# Shaping a nanobody against adenylate kinase

The target is adenylate kinase from Thermobifida fusca: MRVVLVGPPGAGKGTQAQILASKLSIPKVSTGDIFRANVSGGTELGKKAQAYMDRGDLVPDEITNAMVRDRLAEDDARAGFLLDGFPRNLAQAETLDEMLADLGVKLDVVLELVVDEEEVIRRLAERARIDNRSDDNEETIRHRLVVYREQTAPLVSFYEKRGLLEKIDAVGPIEEVTQRAMTALKSRA

The starting nanobody is: QLQLVESGGGLVQAGGSMRLSCAASRNYFPDEAGWHRQAPGKQRELVAKIDFFSIDYADSVKGRFTISRDNTKNTVYLQMNSLKVEDTAVYYCAARKEDGPLRYWGQGTQVTVSS

In silico complex, binder last:
Amino acid sequence: MRVVLVGPPGAGKGTQAQILASKLSIPKVSTGDIFRANVSGGTELGKKAQAYMDRGDLVPDEITNAMVRDRLAEDDARAGFLLDGFPRNLAQAETLDEMLADLGVKLDVVLELVVDEEEVIRRLAERARIDNRSDDNEETIRHRLVVYREQTAPLVSFYEKRGLLEKIDAVGPIEEVTQRAMTALKSRA
Amino acid sequence: QLQLVESGGGLVQAGGSMRLSCAASRNYFPDEAGWHRQAPGKQRELVAKIDFFSIDYADSVKGRFTISRDNTKNTVYLQMNSLKVEDTAVYYCAARKEDGPLRYWGQGTQVTVSS
Repeated sequence: MRVVLVGPPGAGKGTQAQILASKLSIPKVSTGDIFRANVSGGTELGKKAQAYMDRGDLVPDEITNAMVRDRLAEDDARAGFLLDGFPRNLAQAETLDEMLADLGVKLDVVLELVVDEEEVIRRLAERARIDNRSDDNEETIRHRLVVYREQTAPLVSFYEKRGLLEKIDAVGPIEEVTQRAMTALKSRA
Repeated sequence: QLQLVESGGGLVQAGGSMRLSCAASRNYFPDEAGWHRQAPGKQRELVAKIDFFSIDYADSVKGRFTISRDNTKNTVYLQMNSLKVEDTAVYYCAARKEDGPLRYWGQGTQVTVSS
């Protein structure tokens, strides 16, 4: 099964990604891990990416896309994968479709974790207060959620139009959210 | 646990330059890294942050400060040029896992800009 997971800050995306990947017996593929592996492994792509970061420049999407393509072609990803943190924009989503077509496979589903934004704001602000971290106040957290929604809307629409989107209520205990996600995954043909 | 250690602070004349470094104790740097500062009597504010997809600067430092990272050394840098007295603050390194709710913080390093 080939899955993309999207969700806002505070939705528990990383926790759900790990649990779902384990239950499906597929690798969890994150862009951060891909970058780190290429840099620490001294690959040509890793060296190129590091040169940009050394200068304080953004890594071009071309390099990121090549790293993702290499990762998805590995043997452990042959039966499926769960992508966390990629795609992040429409251009990357279109590139992902091309990568998968070249591999002779298709994306099966995009899971969107949907949260109660006011509850997320309350929880994150309370945690910041307990940890004595004044920079994570309610206003800052709300801004992060607004930015996330603005950046994600075209991506969600792209997958919704293709019939790939499953919205998952991410409110409540971890186990209940996992069950909702597994039910949605099992219902996909 | 992730530990962050800042270095490079000190006294510098206005118009001068200074480079801050932040080394992480793990075998990899978290996805998001950045610098915050706190002047006496003020709230801590973001100065710059970097992840794999974006770089953000506070308006007051754009064009003067540059954030960069060396993932082979698990280190993030802040190059500060054209320093102003208003830049005087304790500078804190911060890092966050992608989608994580909480930041890890360094102990801070004092930057003092004299006229």

The site includes a largely nonpolar target patch around Phe35 and Met53, plus many charged residues, among them Arg36, Arg88, Arg127, Arg133 and Asp135. All three nanobody binding loops (CDRs) take part.

The structures and shifts in binding described here are computed, not measured. Numbering is sequential along each chain, without an antibody scheme. Each design changes the best binder so far, called the baseline.

## CDR3 and CDR2

Problem: In CDR3, Glu98 has no stable contact, while Pro101 rests on target Leu124. Does changing glutamate 98 to tyrosine and proline 101 to serine raise, lower or preserve predicted binding?

Solution: It lowers it. Tyr98 gains a backbone hydrogen bond with target Lys13, but the Leu124 contact disappears, as does binder Asp31's salt bridge to target Arg36. Those losses may outweigh the gain.

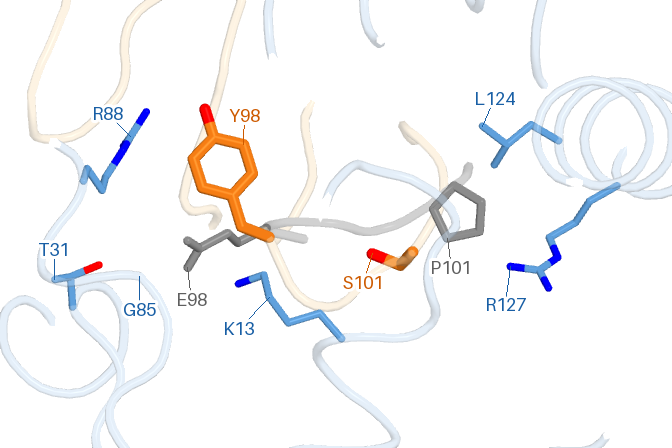
Glutamate 98 to tyrosine and proline 101 to serine, with old side chains gray, new ones orange, and target residues, including Lys13 and Leu124, blue. Only one of the repeated predictions is pictured each time, with dashes for its possible hydrogen bonds; the discussion ignores those that don't recur across predictions.

Problem: In CDR2, Phe52 touches target Gly32, Phe35 and Met53; Phe53 touches target Thr31, Thr64 and Arg88; Ser54 grazes target Leu58. Is predicted binding lost with phenylalanine 52 to tryptophan, phenylalanine 53 to glutamate and serine 54 to aspartate?

Solution: No, it's gained, and this becomes the baseline. Trp52 additionally reaches target Arg36, and both acids form salt bridges with Arg88. A broader ring and complementary charge plausibly help, though their contributions cannot be separated.

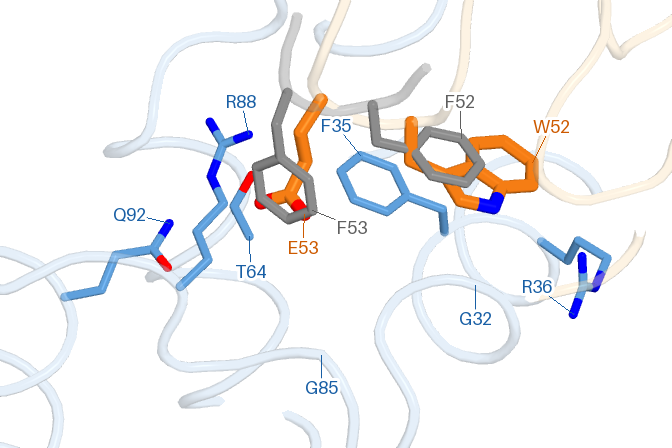
Phenylalanine 52 to tryptophan and phenylalanine 53 to glutamate, with target Phe35, Arg36 and Arg88.

Problem: Glu53 pairs with target Arg88, CDR3's Lys97 lacks a partner, and Pro101 now meets target Arg127. Can glutamate 53 to serine, lysine 97 to asparagine and proline 101 to valine beat the baseline?

Solution: No, the prediction falls far short, with no reliable binding arrangement. Losing the salt bridge may contribute.

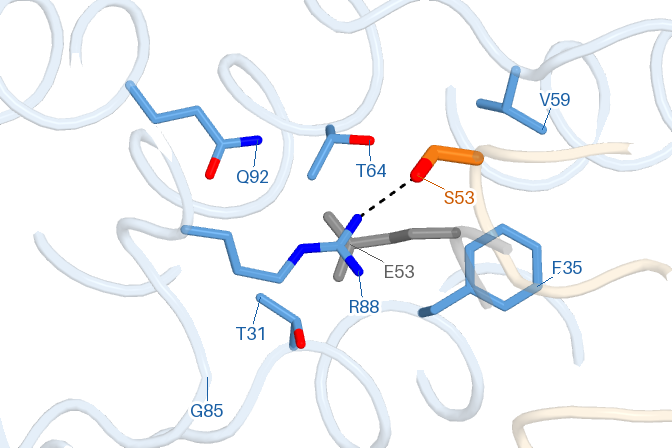
Glutamate 53 to serine, with target Thr64 and Arg88.

Problem: Glu53 also lies near target Asp61, a like charge; CDR3's Gly100 makes no lasting contact. If we change glutamate 53 to aspartate and glycine 100 to serine, should we expect improvement?

Solution: No, expect a decline. Asp53 still pairs with target Arg88 and Ser100 stays unengaged, but binder Ile55 leaves target Gly56 and Asp57, suggesting a poorer CDR2 fit in this combination.

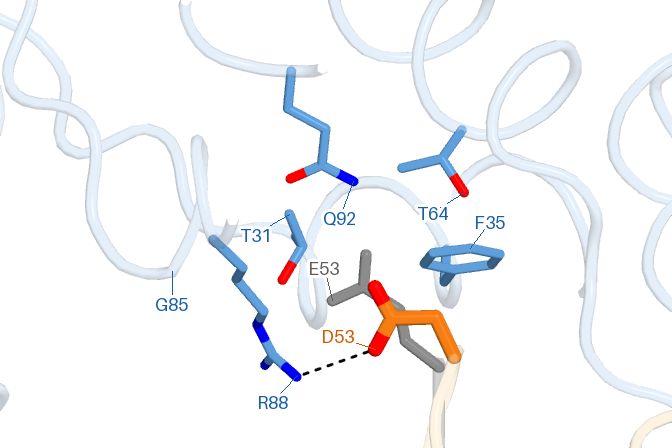
Glutamate 53 to aspartate, with target Arg88 and Gln92.

Problem: Trp52 covers the target's Phe35 patch, Ile55 lies along target Gly56 through Leu58, and Pro101 touches target Arg127. With tryptophan 52 to tyrosine, isoleucine 55 to lysine and proline 101 to aspartate, which way would binding move?

Solution: Sharply downward, by prediction. No trustworthy pose emerges, perhaps because three packing residues become more polar at once.

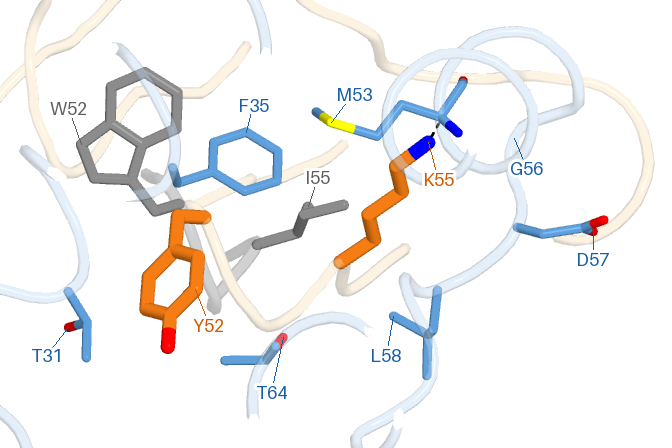
Tryptophan 52 to tyrosine and isoleucine 55 to lysine, with target Phe35, Met53 and Leu58.

## Around the target's Arg36 and Arg127

Problem: CDR1's Phe29 only brushes target Arg36, and CDR2's Asp56 has no regular partner. Does changing phenylalanine 29 to isoleucine and aspartate 56 to glutamate cost affinity?

Solution: No, predicted affinity rises, and both changes join the baseline. Ile29 settles against Arg36 with a backbone hydrogen bond, while Glu56 remains unengaged. The smaller side chain may let CDR1 sit closer.

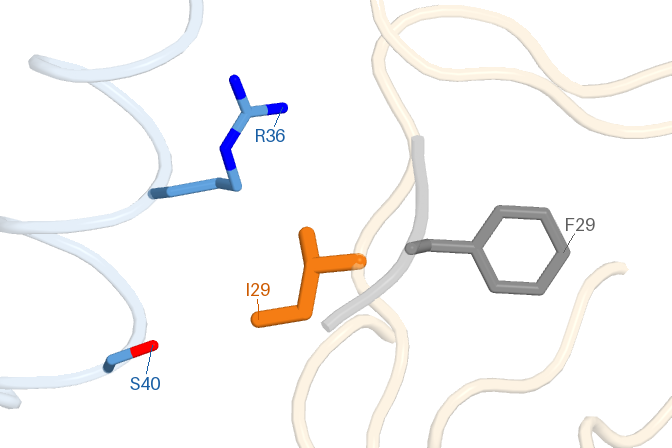
Phenylalanine 29 to isoleucine, with target Arg36 and Ser40.

Problem: In CDR3, Leu102 grazes target Asp131, and Arg103 lies against target Arg133, also positive. Do leucine 102 to aspartate and arginine 103 to proline raise, lower or preserve predicted binding?

Solution: They preserve it, and the baseline stays. Asp102 forms a salt bridge with target Arg127 but approaches negative Asp131, which Pro103 skims. Attraction and repulsion may cancel.

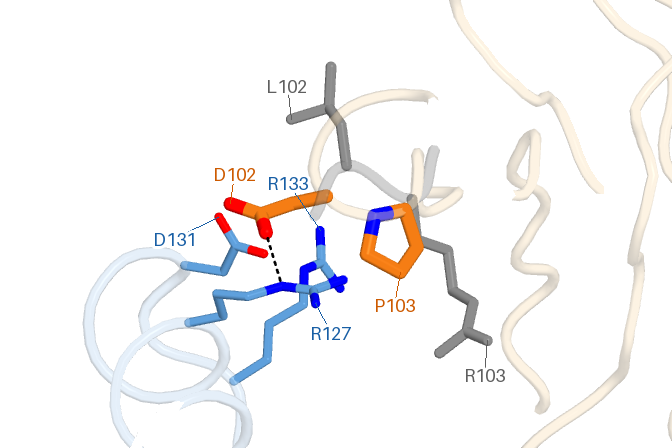
Leucine 102 to aspartate and arginine 103 to proline, with target Arg127, Asp131 and Arg133.

## The target's Phe35 patch and Arg88

Problem: Trp52 spans target Gly32, Phe35, Arg36 and Met53, and Lys97 now touches Arg36 too. Is binding lost with tryptophan 52 to valine and lysine 97 to glutamine?

Solution: Yes, predicted binding declines steeply. Gln97 still touches Arg36, but Val52 reaches only target Phe35 and Val59. Valine is probably too small for this patch.

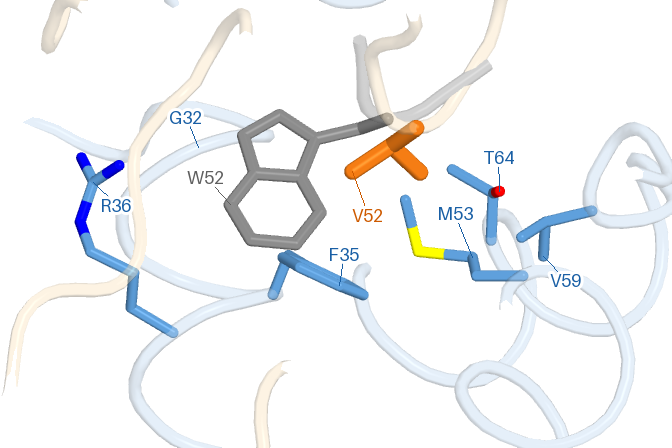
Tryptophan 52 to valine, with target Phe35, Met53 and Val59.

Problem: Ile29 holds target Arg36, while Trp52 stretches from there to target Met53. Can a design with isoleucine 29 to glutamine and tryptophan 52 to tyrosine out-bind the baseline?

Solution: No, it is predicted to fall far short. Gln29 keeps the old contacts, and Tyr52 hydrogen-bonds to Arg36 but loses Met53. A new polar bond apparently cannot replace the wider ring's packing.

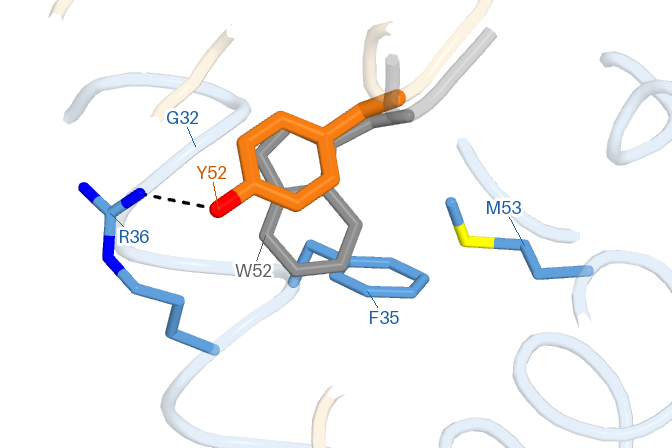
Tryptophan 52 to tyrosine, with target Arg36 and Met53.

Problem: Glu53 pairs with target Arg88 and now hydrogen-bonds to target Thr64 and Gln92; Arg103 meets target Arg133. If we change glutamate 53 to leucine and arginine 103 to tyrosine, should we expect improvement?

Solution: No, expect a large decline. Leucine cannot make those polar bonds, but without a dependable pose, neither change can be singled out.

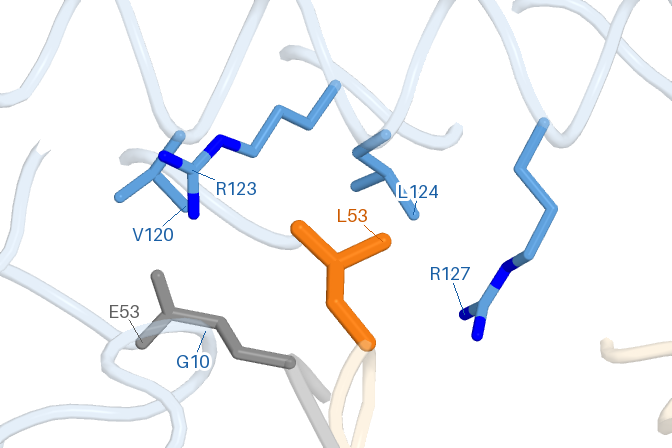
Glutamate 53 to leucine, with the old binder overlaid on the new pose beside target Leu124 and Arg127.

Problem: Glu53, Leu102 and Arg103 meet target Arg88, Asp131 and Arg133, respectively. Suppose the baseline acquires glutamate 53 to leucine, leucine 102 to aspartate and arginine 103 to serine: where would predicted binding move?

Solution: Probably nowhere, so the baseline stands. Leu53 rests against target Phe35 and Arg88, and binder Asp51 replaces binder Asp54 as Arg88's partner. Asp102 pairs with target Arg127, while Ser103 hydrogen-bonds to target Arg133 and Asp135. These gains may offset the missing glutamate.

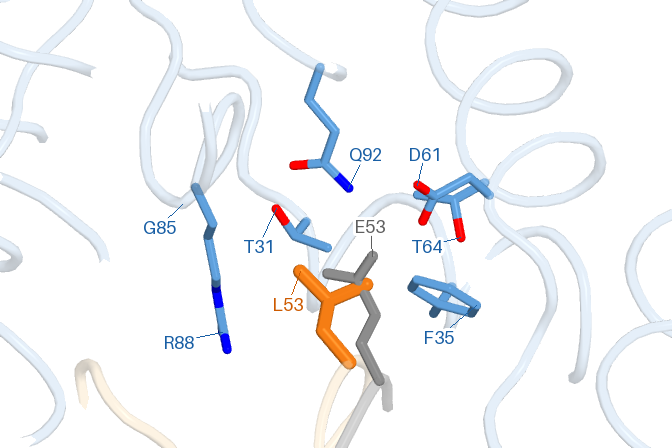
Glutamate 53 to leucine, with target Phe35 and Arg88.

## Across the three loops

Problem: Pro101 currently has no firm contact, and Arg103 touches target Arg133. Does changing proline 101 to arginine and arginine 103 to tyrosine cost affinity?

Solution: Yes, predicted affinity drops greatly. The pose is too uncertain to explain why, though Tyr103 again accompanies a steep fall.

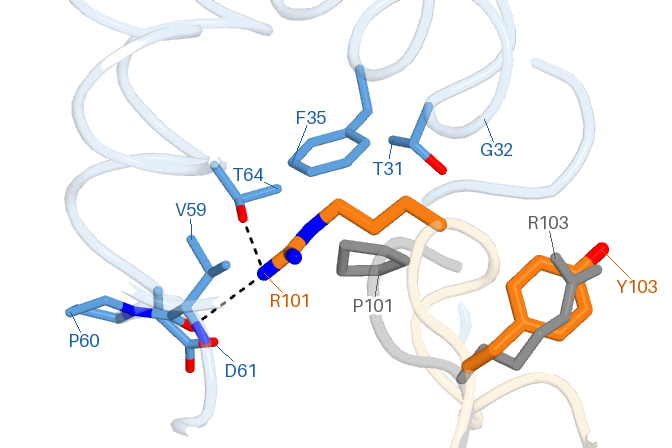
Proline 101 to arginine and arginine 103 to tyrosine, with the old binder overlaid on the new pose beside target Phe35 and Asp61.

Problem: Asp31 in CDR1 forms a salt bridge with target Arg36, which Trp52 and Lys97 also touch. Do aspartate 31 to tryptophan, tryptophan 52 to lysine and lysine 97 to tryptophan raise, lower or preserve predicted binding?

Solution: They lower it sharply, leaving no convincing pose. Removing an acid and putting positive charge where the ring sat probably both work against Arg36.

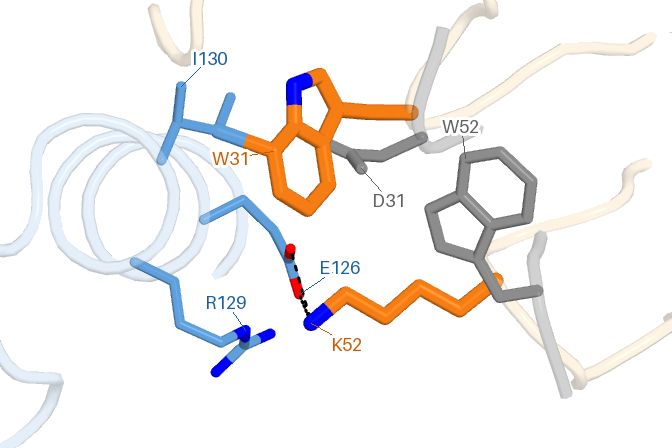
Tryptophan 52 to lysine and aspartate 31 to tryptophan, with the old binder overlaid on the new pose beside target Glu126, Arg129 and Ile130.

Problem: CDR1's Pro30 skims target Arg36, and Pro101 is unengaged. Is binding lost with proline 30 to tryptophan and proline 101 to aspartate?

Solution: Yes, predicted binding declines. Neither newcomer gains a firm contact, and Ile29 loses its backbone bond to Arg36. Proline's rigidity may help shape CDR1.

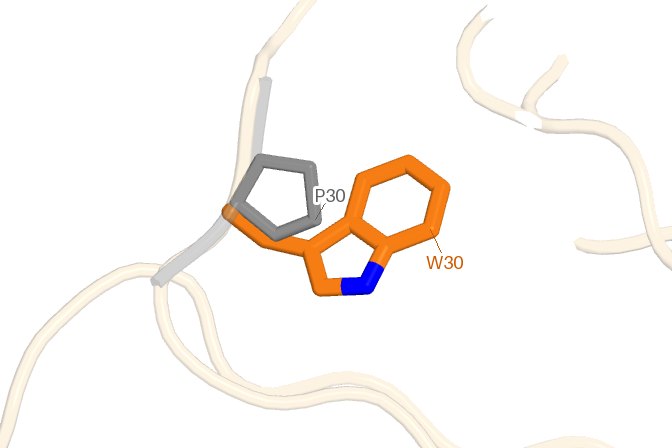
Proline 30 to tryptophan, with no target residue near enough to draw.

Problem: Glu53 bonds with target Thr64, Arg88 and Gln92, while Pro101 lacks a partner. Can a design with glutamate 53 to aspartate and proline 101 to valine out-bind the baseline?

Solution: No, the prediction is a tie, and neither change is kept. The shorter Asp53 retains only the Arg88 salt bridge. Val101 may compensate by touching target Pro9 and Leu124 and making a backbone hydrogen bond with target Arg144.

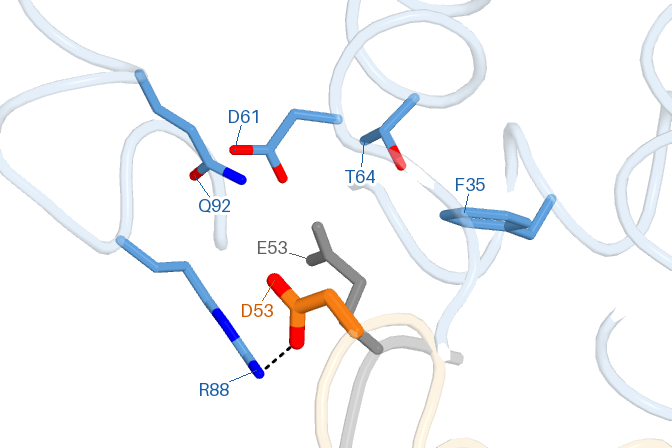
Glutamate 53 to aspartate, with target Thr64, Arg88 and Gln92.

Problem: Ile55 lines target Gly56 through Leu58, and Gly100 is unengaged. If we change isoleucine 55 to leucine and glycine 100 to glutamine, should we expect improvement?

Solution: No, expect no meaningful change; the baseline stays. Leu55 keeps target Asp57 and Leu58, and Gln100 merely brushes target Arg144. Leucine seems to offer similar nonpolar packing.

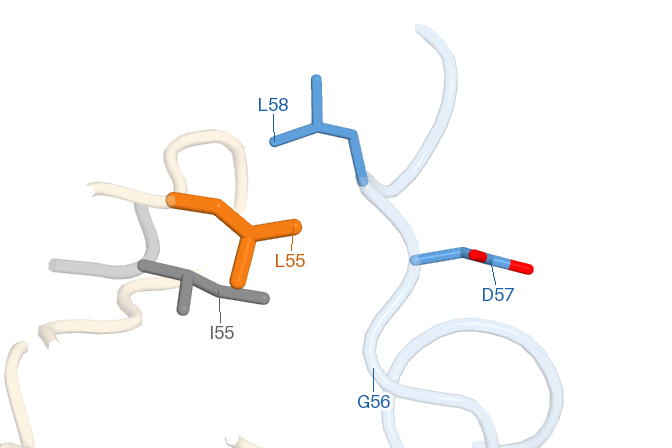
Isoleucine 55 to leucine, with target Gly56, Asp57 and Leu58.

Problem: CDR1's Ala33 has no stable contact, while Arg103 sits against target Arg133. With alanine 33 to methionine and arginine 103 to proline, which way would predicted binding move?

Solution: Slightly upward, most likely, and both are kept. Met33 stays unengaged, Pro103 grazes target Arg133 and Asp136, and binder Tyr28 and Arg44 gain bonds to target Arg36 and Asp135, respectively. Reduced repulsion may help, although Pro103 only ties when paired with Asp102.

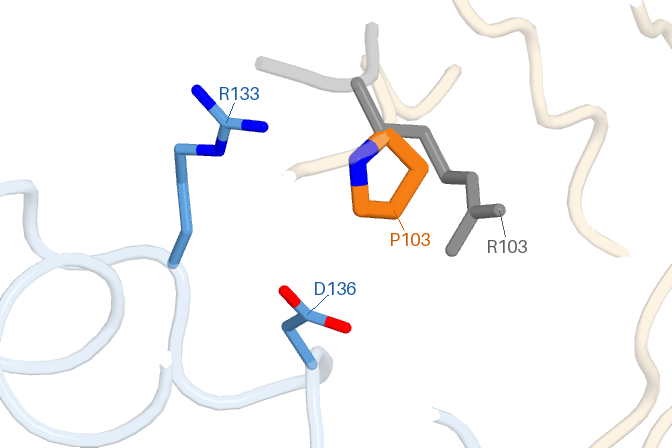
Arginine 103 to proline, with the old binder overlaid on the new pose beside target Arg133 and Asp136.

## The whole interface

The best design, predicted to bind far better than the start, is: QLQLVESGGGLVQAGGSMRLSCAASRNYIPDEMGWHRQAPGKQRELVAKIDWEDIEYADSVKGRFTISRDNTKNTVYLQMNSLKVEDTAVYYCAARKEDGPLPYWGQGTQVTVSS

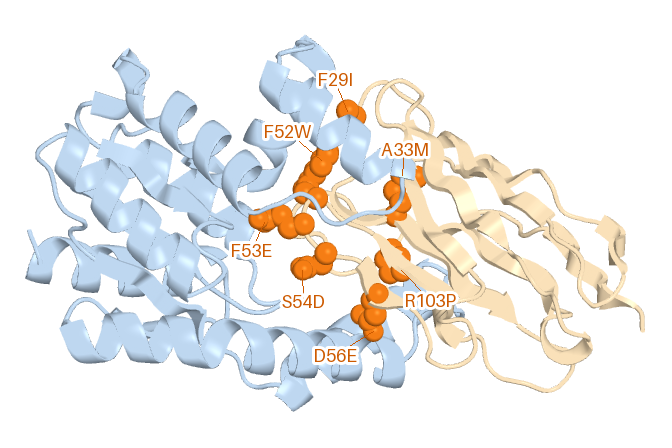
The final complex, with the target pale blue, the binder pale orange, and side chains that differ from the start as orange spheres.

The predictions favor tryptophan at binder position 52, covering the target's Phe35 patch, and isoleucine or leucine at 55. They favor acids facing target Arg88, as Glu53 and Asp54 provide, although other contacts can apparently compensate for losing Glu53.

Around target Arg36, the favored design combines Tyr28, Ile29 and an acidic Asp31, with Pro30 retained. Its framework residues Arg69 and Asn71 hydrogen-bond to target Gln50, and position 103 tolerates small, uncharged side chains.

The predictions argue against replacing binder Trp52 or Lys97, or placing tyrosine at 103. Every such design fares far worse, though each carries other changes too.